# Fitting a nanobody to a bacterial cupin

Let's begin with the surface the binder covers. Our target is a bacterial cupin domain-containing protein, and the patch of interest is built around a β-strand with backbone groups free for hydrogen bonding. A glycine-rich loop leads into that strand, hydrophobic side chains lie beside it, and a loop near the C-terminus runs close by.

The target sequence: MLSRRGFAGCALCAAVGLVATNVQAQTGGVTRTMLGTSDYPGNGKVSILMTVEIPPNAVIARHTHPGVESSVVMEGEVMLELDGQPARTYKAGEGFQVPPGVPHSGRGGPAASKLAATYIVEKDKPLASPA

The starting nanobody: QVQLVESGGGLVQPGGSLRLSCAASGFTFSDAYMTWVRQAPGKGPEWIAVILPDGDIFRTDSTKGRFTISRDNAKNTLYLQMTSLKPEDTALYYCAKMWKPLIWGKLDYRGPGTQVTVSS

All structures and outcomes here are computed rather than measured, and each change in binding reflects how a structure predictor scores that variant's interface. Residues are numbered sequentially along each chain, with no antibody numbering scheme.

At the outset, the nanobody's CDR2 and adjoining framework lie along the strand, with Ile57, Arg59 and Asp61 pairing backbone to backbone with the target's Val30, Arg32 and Met34. From CDR3, Pro101, Ile103 and Trp104 touch the target's Pro126, Asp124 and Met34, respectively. This is our first running best, and each design is made from the running best and compared with it.

## 1. Positions 57 and 58

We start with glutamine in place of Ile57 and methionine in place of Phe58, and predicted binding is weaker. Glutamine keeps the backbone bonds to the target's Val30 and Arg32 and still rests against Thr31. Methionine stays on the target's Arg32 but trades Leu127 for Met34. Two flexible side chains may support the paired strand less well, though we cannot separate their effects.

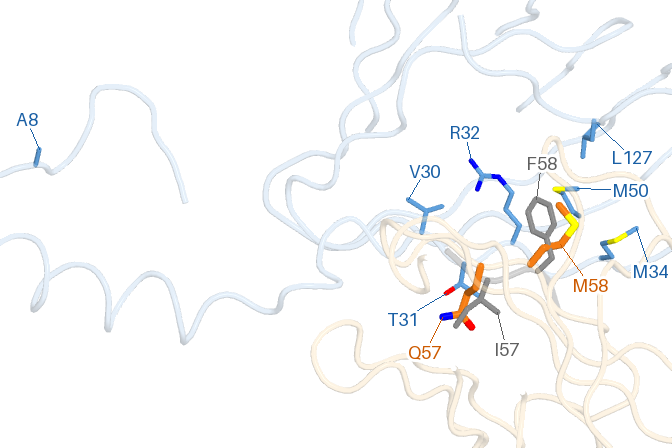
Glutamine in place of Ile57 and methionine in place of Phe58, with old side chains gray, new ones orange, and target residues, including Thr31, Arg32, Met34 and Leu127, blue. Only one of the repeated predictions is pictured each time, with dashes for its possible hydrogen bonds; the text counts only contacts that most of the models share.

## 2. Positions 52 and 57

Isoleucine in place of Leu52, with tyrosine in place of Ile57, gives a large predicted loss. Leu52 has no steady contact with the target, while Ile57 sits in the paired strand. The variant cannot be placed with confidence, so there are no new contacts to read. A bulky ring may disturb the pairing, but that is a guess.

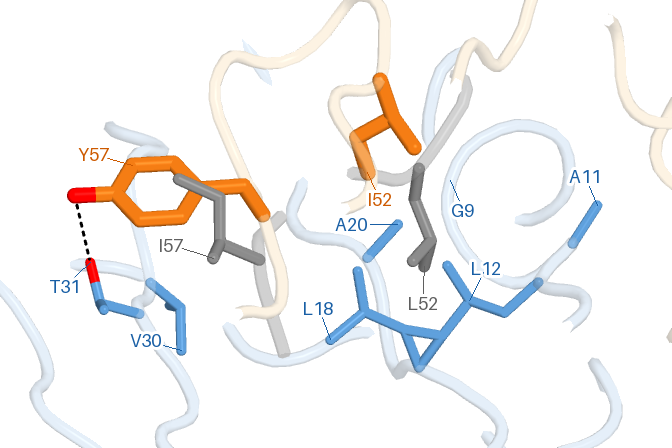
Tyrosine in place of Ile57 and isoleucine in place of Leu52, with target residues including Val30 and Thr31.

## 3. Position 58

With alanine in place of Phe58, the design is inferior by the score. The phenyl ring lies against the target's Arg32 and Leu127, whereas alanine only grazes Arg32, and the binder shifts. In this setting, the ring probably helps to hold the pose.

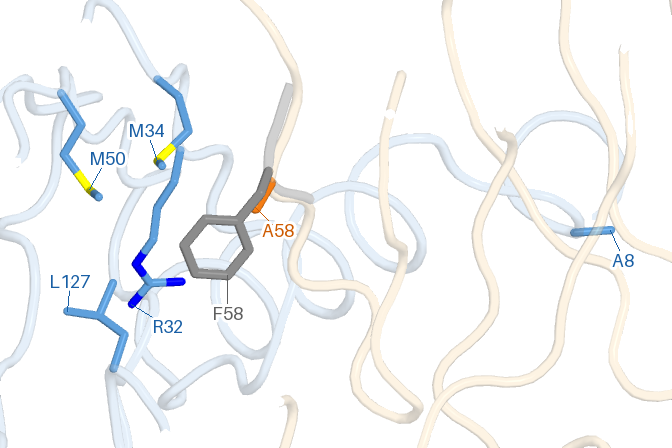
Alanine in place of Phe58, with the target's Arg32, Met34, Met50 and Leu127.

## 4. Position 56

Now take valine in place of Asp56: predicted binding is much weaker. The aspartate hydrogen-bonds to the backbone of the target's Gly29 and Val30 and forms a salt bridge with Arg32. With valine, no reliable pose emerges. Its hydrocarbon side chain can make neither interaction, which suggests that a polar anchor has been removed.

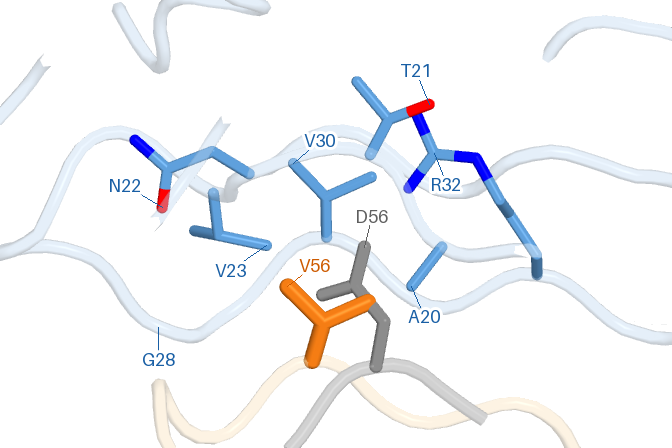
Valine in place of Asp56, with target residues including Gly28, Val30 and Arg32.

## 5. Positions 54 and 57

Isoleucine in place of Asp54 and glutamine in place of Ile57 bring a predicted loss. Asp54 brushes the target's Thr27, Gly28 and Gly29; isoleucine finds no lasting contact, and the pose moves. Glutamine again preserves the contacts at 57. Both designs containing it fare worse, but each also carries a second substitution.

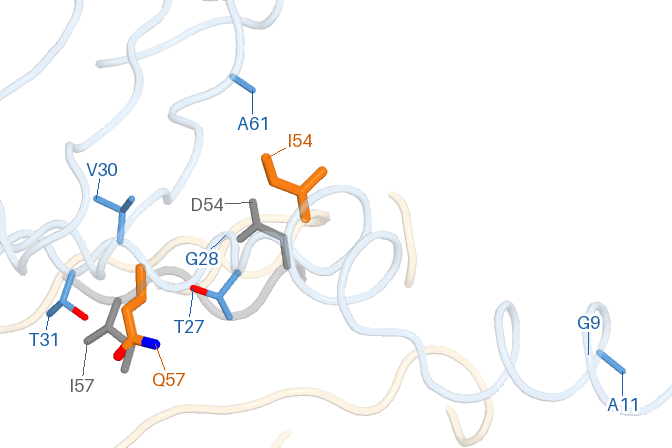
Isoleucine in place of Asp54 and glutamine in place of Ile57, with target residues including Thr27, Gly28, Val30 and Thr31.

## 6. Position 53

Serine in place of Pro53 leaves predicted binding about the same. Neither residue engages the target consistently, although the pose shifts. This CDR2 position seems able to do without the proline ring, but the running best stays as it is.

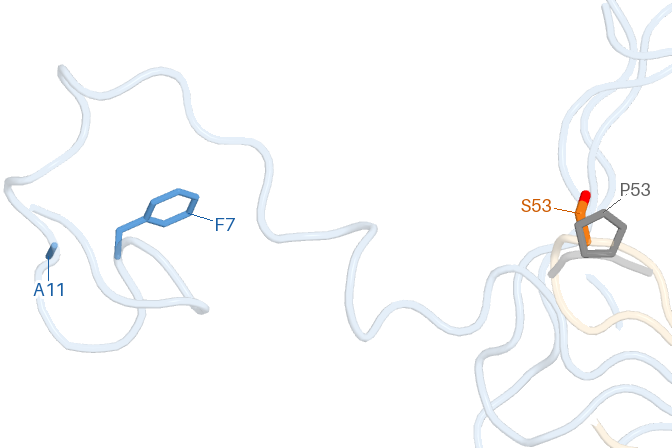
Serine in place of Pro53, with the target's Phe7 and Ala11.

## 7. Positions 33 and 98

Next come serine in place of the binder's Tyr33 and tryptophan in place of Met98, and the score hardly moves. These positions, in CDR1 and CDR3, make no steady target contact before or after. The binder settles differently with no clear benefit, and neither substitution is kept.

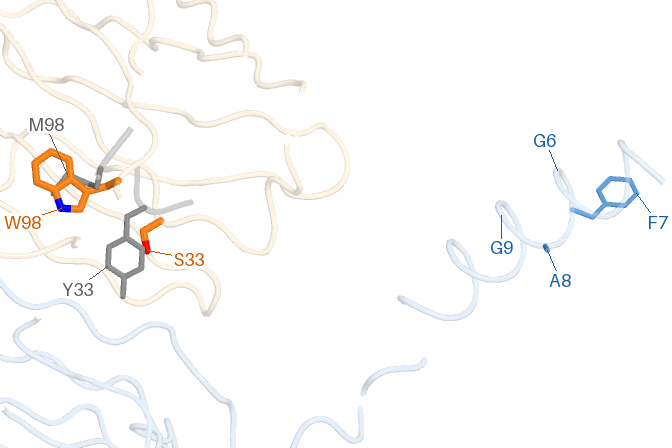
Serine in place of Tyr33 and tryptophan in place of Met98, with the target's Gly6, Phe7, Ala8 and Gly9.

## 8. Positions 98 and 101

Serine in place of Met98, together with leucine in place of Pro101, produces a predicted gain. Position 98 still has no stable contact. Proline at 101 rests on the target's Pro126, whereas leucine lies against Leu127 and forms a backbone hydrogen bond with it. As the pose shifts, the binder's Phe58, Lys100 and Ile103 pick up the target's Met50, Pro126 and Met34, respectively.

Remember that proline has no backbone NH and restricts the shape of a loop. Replacing it plausibly lets CDR3 pair with the target's C-terminal loop, though Ser98 may contribute too. Both substitutions enter the running best.

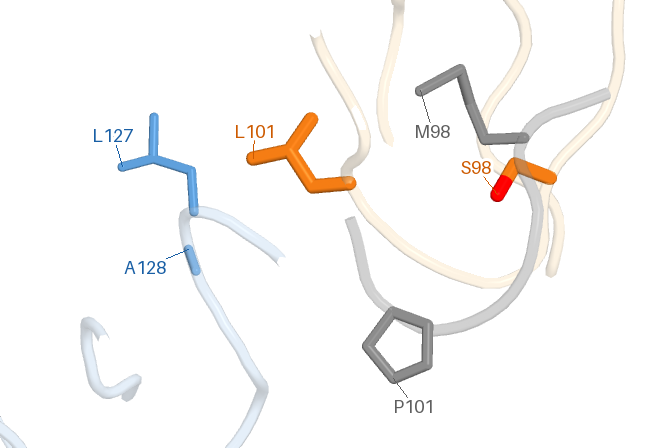
Leucine in place of Pro101 and serine in place of Met98, with the old binder laid onto the new pose beside the target's Leu127 and Ala128.

## 9. Position 59

With tyrosine in place of Arg59, the design is far inferior by the score. Tyrosine keeps the backbone pairing and the contact with the target's Thr31, but gives up the salt bridge to Glu53 and both the packing and the hydrogen bond at Thr33. The binder's Ile57 and Asp61 also lose contacts along the strand, and new ones from Lys64 and Trp104 evidently do not compensate. The side chain at 59 seems to matter even when the backbone bonds survive.

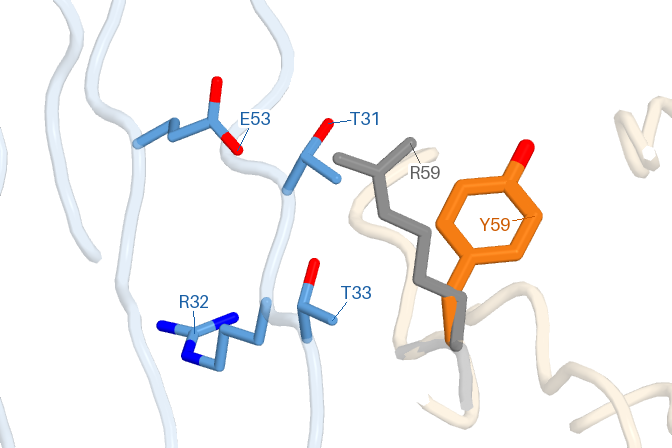
Tyrosine in place of Arg59, with the target's Thr31, Arg32, Thr33 and Glu53.

## 10. Positions 58 and 104

Here we have alanine in place of Phe58 and phenylalanine in place of Trp104, and predicted binding is stronger. In the running best, Trp104 sits on the target's Val46 and Ile48; the smaller ring keeps both and adds Thr37 and Lys123. The binder's Lys100 reaches the target's Ser129, and Leu101 gains a backbone bond to Ala128.

There are costs. Alanine loses the target's Met50 and Leu127 and scarcely reaches Arg32, Arg59 loses its salt bridge, and the binder's Ile57 and Ile103 shed some packing. Since alanine alone is a predicted loss in design 3, either Phe104 outweighs it or the rearranged CDR3 makes the ring at 58 dispensable. We carry both substitutions forward.

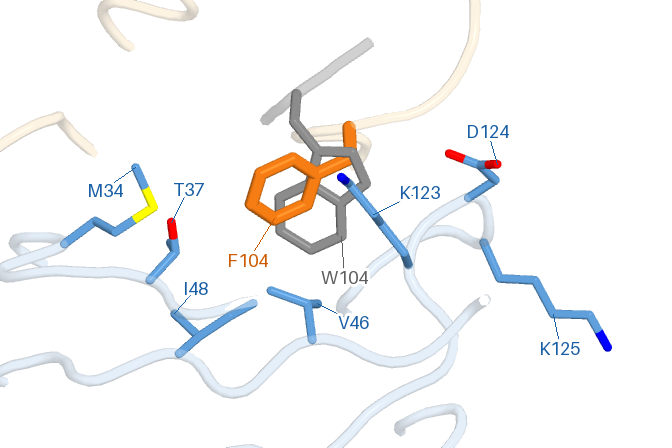
Phenylalanine in place of Trp104, with target residues including Thr37, Val46, Ile48 and Lys123.

## 11. Positions 99 and 101

Proline in place of Trp99 and proline in place of Leu101 result in a predicted loss. Position 99 gives up a faint contact with the target's Pro130. Position 101 loses its backbone bonds to the target's Leu127 and Ala128 and returns to Pro126. The pose shifts, and the binder's Lys100 and Leu102 lose contacts, although Arg59 recovers its salt bridge. This fits our reading of design 8, with the caution that two prolines arrive together.

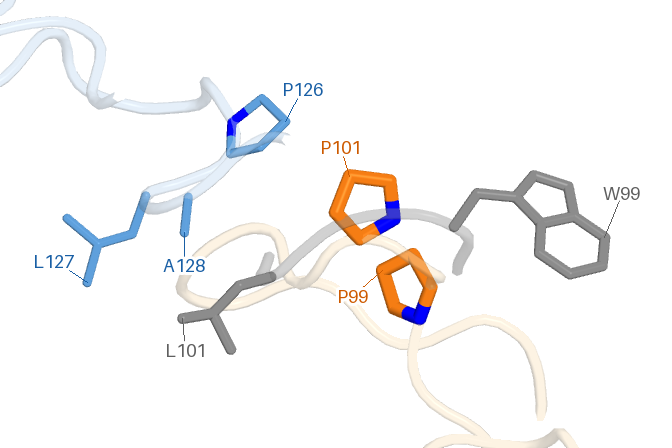
Prolines in place of Trp99 and Leu101, with the target's Pro126, Leu127 and Ala128.

## 12. Positions 59 and 103

Put serine in place of Arg59 and leucine in place of Ile103, and predicted binding is far weaker. Serine maintains the backbone pairing but no longer lies across the target's Thr31 and Thr33. Leucine touches the target's Leu127 just as isoleucine does, so suspicion falls mainly on position 59. The running best already lacks the salt bridge there, which suggests that arginine's long side chain is valuable for its packing.

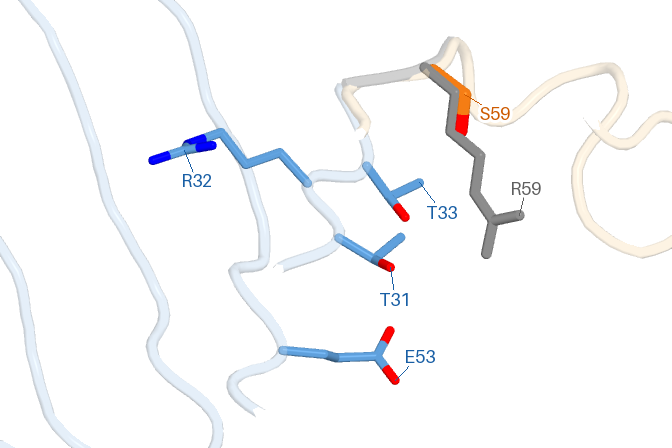
Serine in place of Arg59, with the target's Thr31, Arg32, Thr33 and Glu53.

## 13. Positions 100 and 104

The design with leucine in place of Lys100 and threonine in place of Phe104 is inferior by the score. Lysine spans the target's Pro126, Ser129 and Pro130, while leucine retains only Pro126. Threonine merely skims the target's Thr37, Val46 and Ile48, and the binder's Leu101 lets go of Ala128. Both replacements may be too short for the surfaces they face.

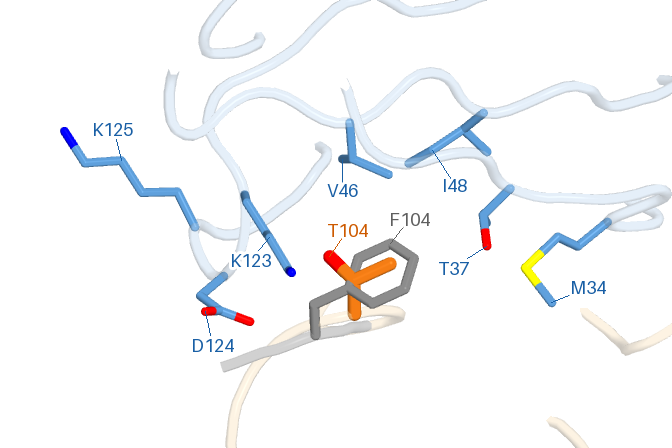
Threonine in place of Phe104, with target residues including Thr37, Val46, Ile48 and Lys123.

## 14. Position 102

Aspartate in place of Leu102 is superior by the score. Leucine leans on the target's Pro126, which aspartate hardly reaches. The binder's Ala58 settles against the target's Arg32, while Leu101 and Phe104 lose packing with Leu127 and Lys123, respectively. These contacts do not explain the predicted gain. Asp102 joins the running best.

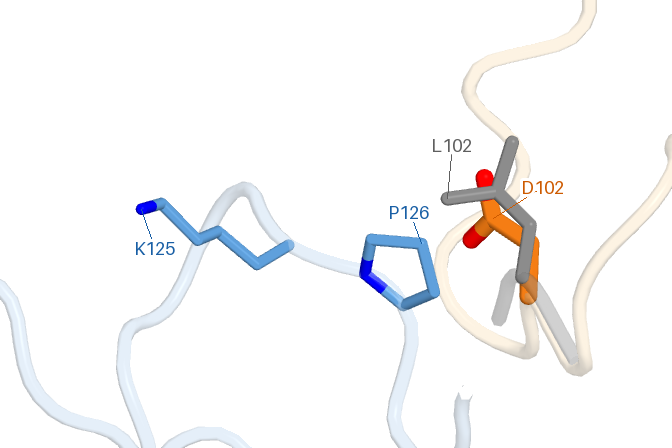
Aspartate in place of Leu102, with the target's Lys125 and Pro126.

## 15. Position 102

With methionine in place of Asp102, predicted binding is essentially unchanged. Methionine restores contact with the target's Pro126, and neighboring CDR3 residues regain some packing, while Ala58 eases off the target's Arg32. So a negative charge at 102 appears unnecessary, and extra contact need not improve the score. We keep the aspartate.

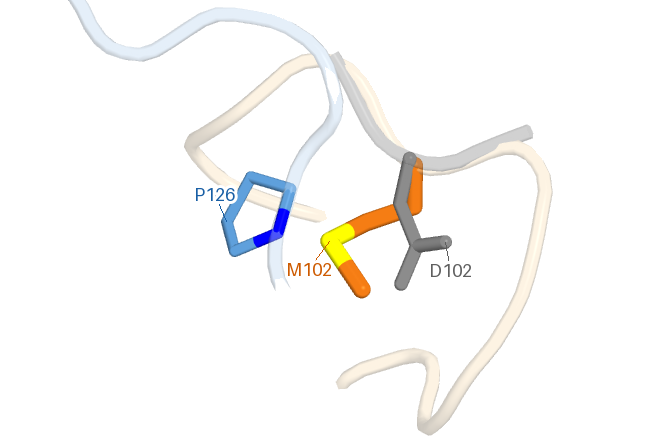
Methionine in place of Asp102, with the target's Pro126.

## 16. Positions 52 and 100

Tryptophan in place of Leu52 and glycine in place of Lys100 cause a large predicted loss. Tryptophan makes fuller contact with the target's Arg32, but the binder's Asp54 loses a backbone bond to Gly28. Glycine keeps only glancing contacts with the target's Pro126 and Ala128. Crowding in CDR2, a looser CDR3 without its lysine, or both could be responsible.

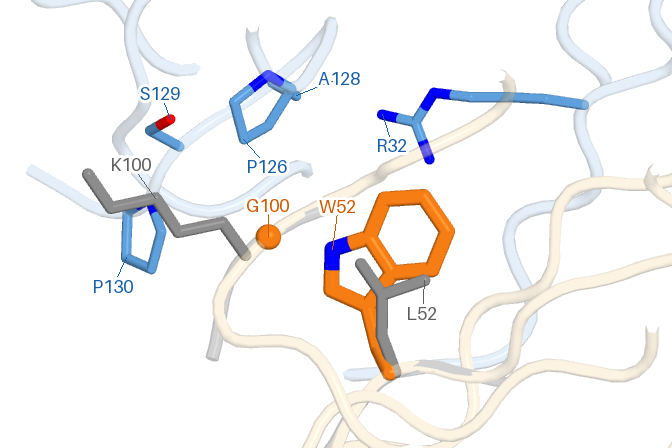
Glycine in place of Lys100 and tryptophan in place of Leu52, with the target's Arg32, Pro126, Ala128, Ser129 and Pro130.

## 17. Position 55

Proline in place of Gly55 makes predicted binding much weaker. Glycine only brushes the target's Gly28 and Gly29, yet the proline variant has no trustworthy pose. Glycine can adopt backbone angles closed to proline, so the substitution may distort the turn that positions the binder's Asp54 and Asp56.

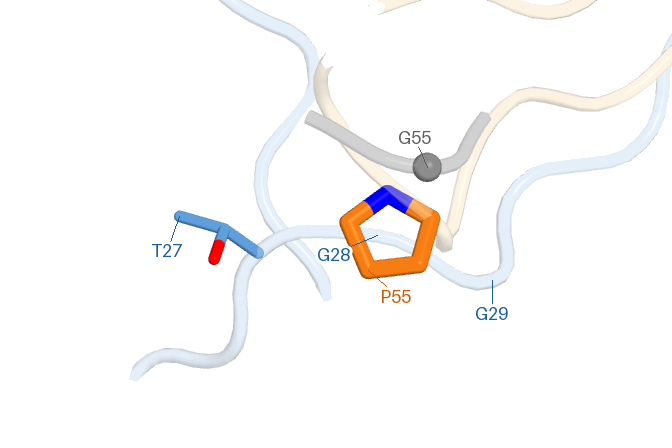
Proline in place of Gly55, with the variant laid onto the earlier design's pose beside the target's Thr27, Gly28 and Gly29.

## What this target wants

The overall best is design 14, which carries alanine in place of Phe58, serine in place of Met98, leucine in place of Pro101, aspartate in place of Leu102 and phenylalanine in place of Trp104. It is far superior to the start by the score, and its interface is predicted with confidence.

Its sequence: QVQLVESGGGLVQPGGSLRLSCAASGFTFSDAYMTWVRQAPGKGPEWIAVILPDGDIARTDSTKGRFTISRDNAKNTLYLQMTSLKPEDTALYYCAKSWKLDIFGKLDYRGPGTQVTVSS

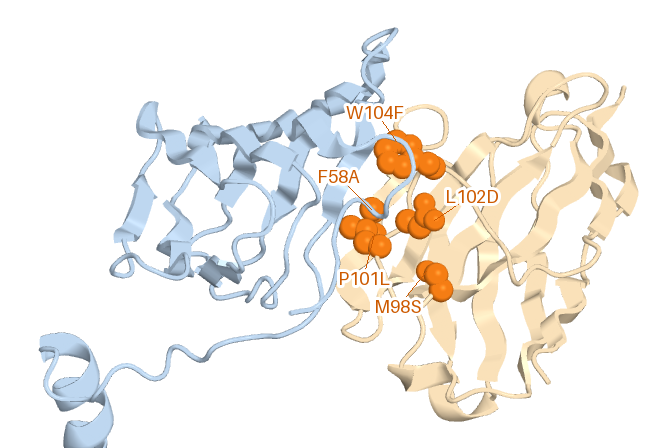
The whole final complex, with the target pale blue, the binder pale orange, and side chains that differ from the start as orange spheres.

The predictions favor a binder that pairs with the target's backbone in two places. Along the strand, the binder's Ile57, Arg59 and Asp61 bond to the target's Val30, Arg32 and Met34. The favored side chains there are an aspartate at 56, to accept hydrogen bonds from the glycine-rich loop, and a long arginine at 59, to cover the target's Thr31 and Thr33. Glycine at 55 and isoleucine at 57 are worth keeping, although 57 is never varied alone.

At the C-terminal loop, the predictions favor a residue at 101, such as leucine, whose backbone can bond to the target's Leu127 and Ala128. They also favor a long lysine at 100 and a phenyl ring at 104 over the target's Val46 and Ile48, though all three preferences come from paired substitutions. Position 102 accepts aspartate or methionine, and position 58 can be small alongside the remodeled CDR3.

What the predictions disfavor is proline at 55 or 101, valine at 56, tyrosine or serine at 59, and shortened side chains at 100 and 104.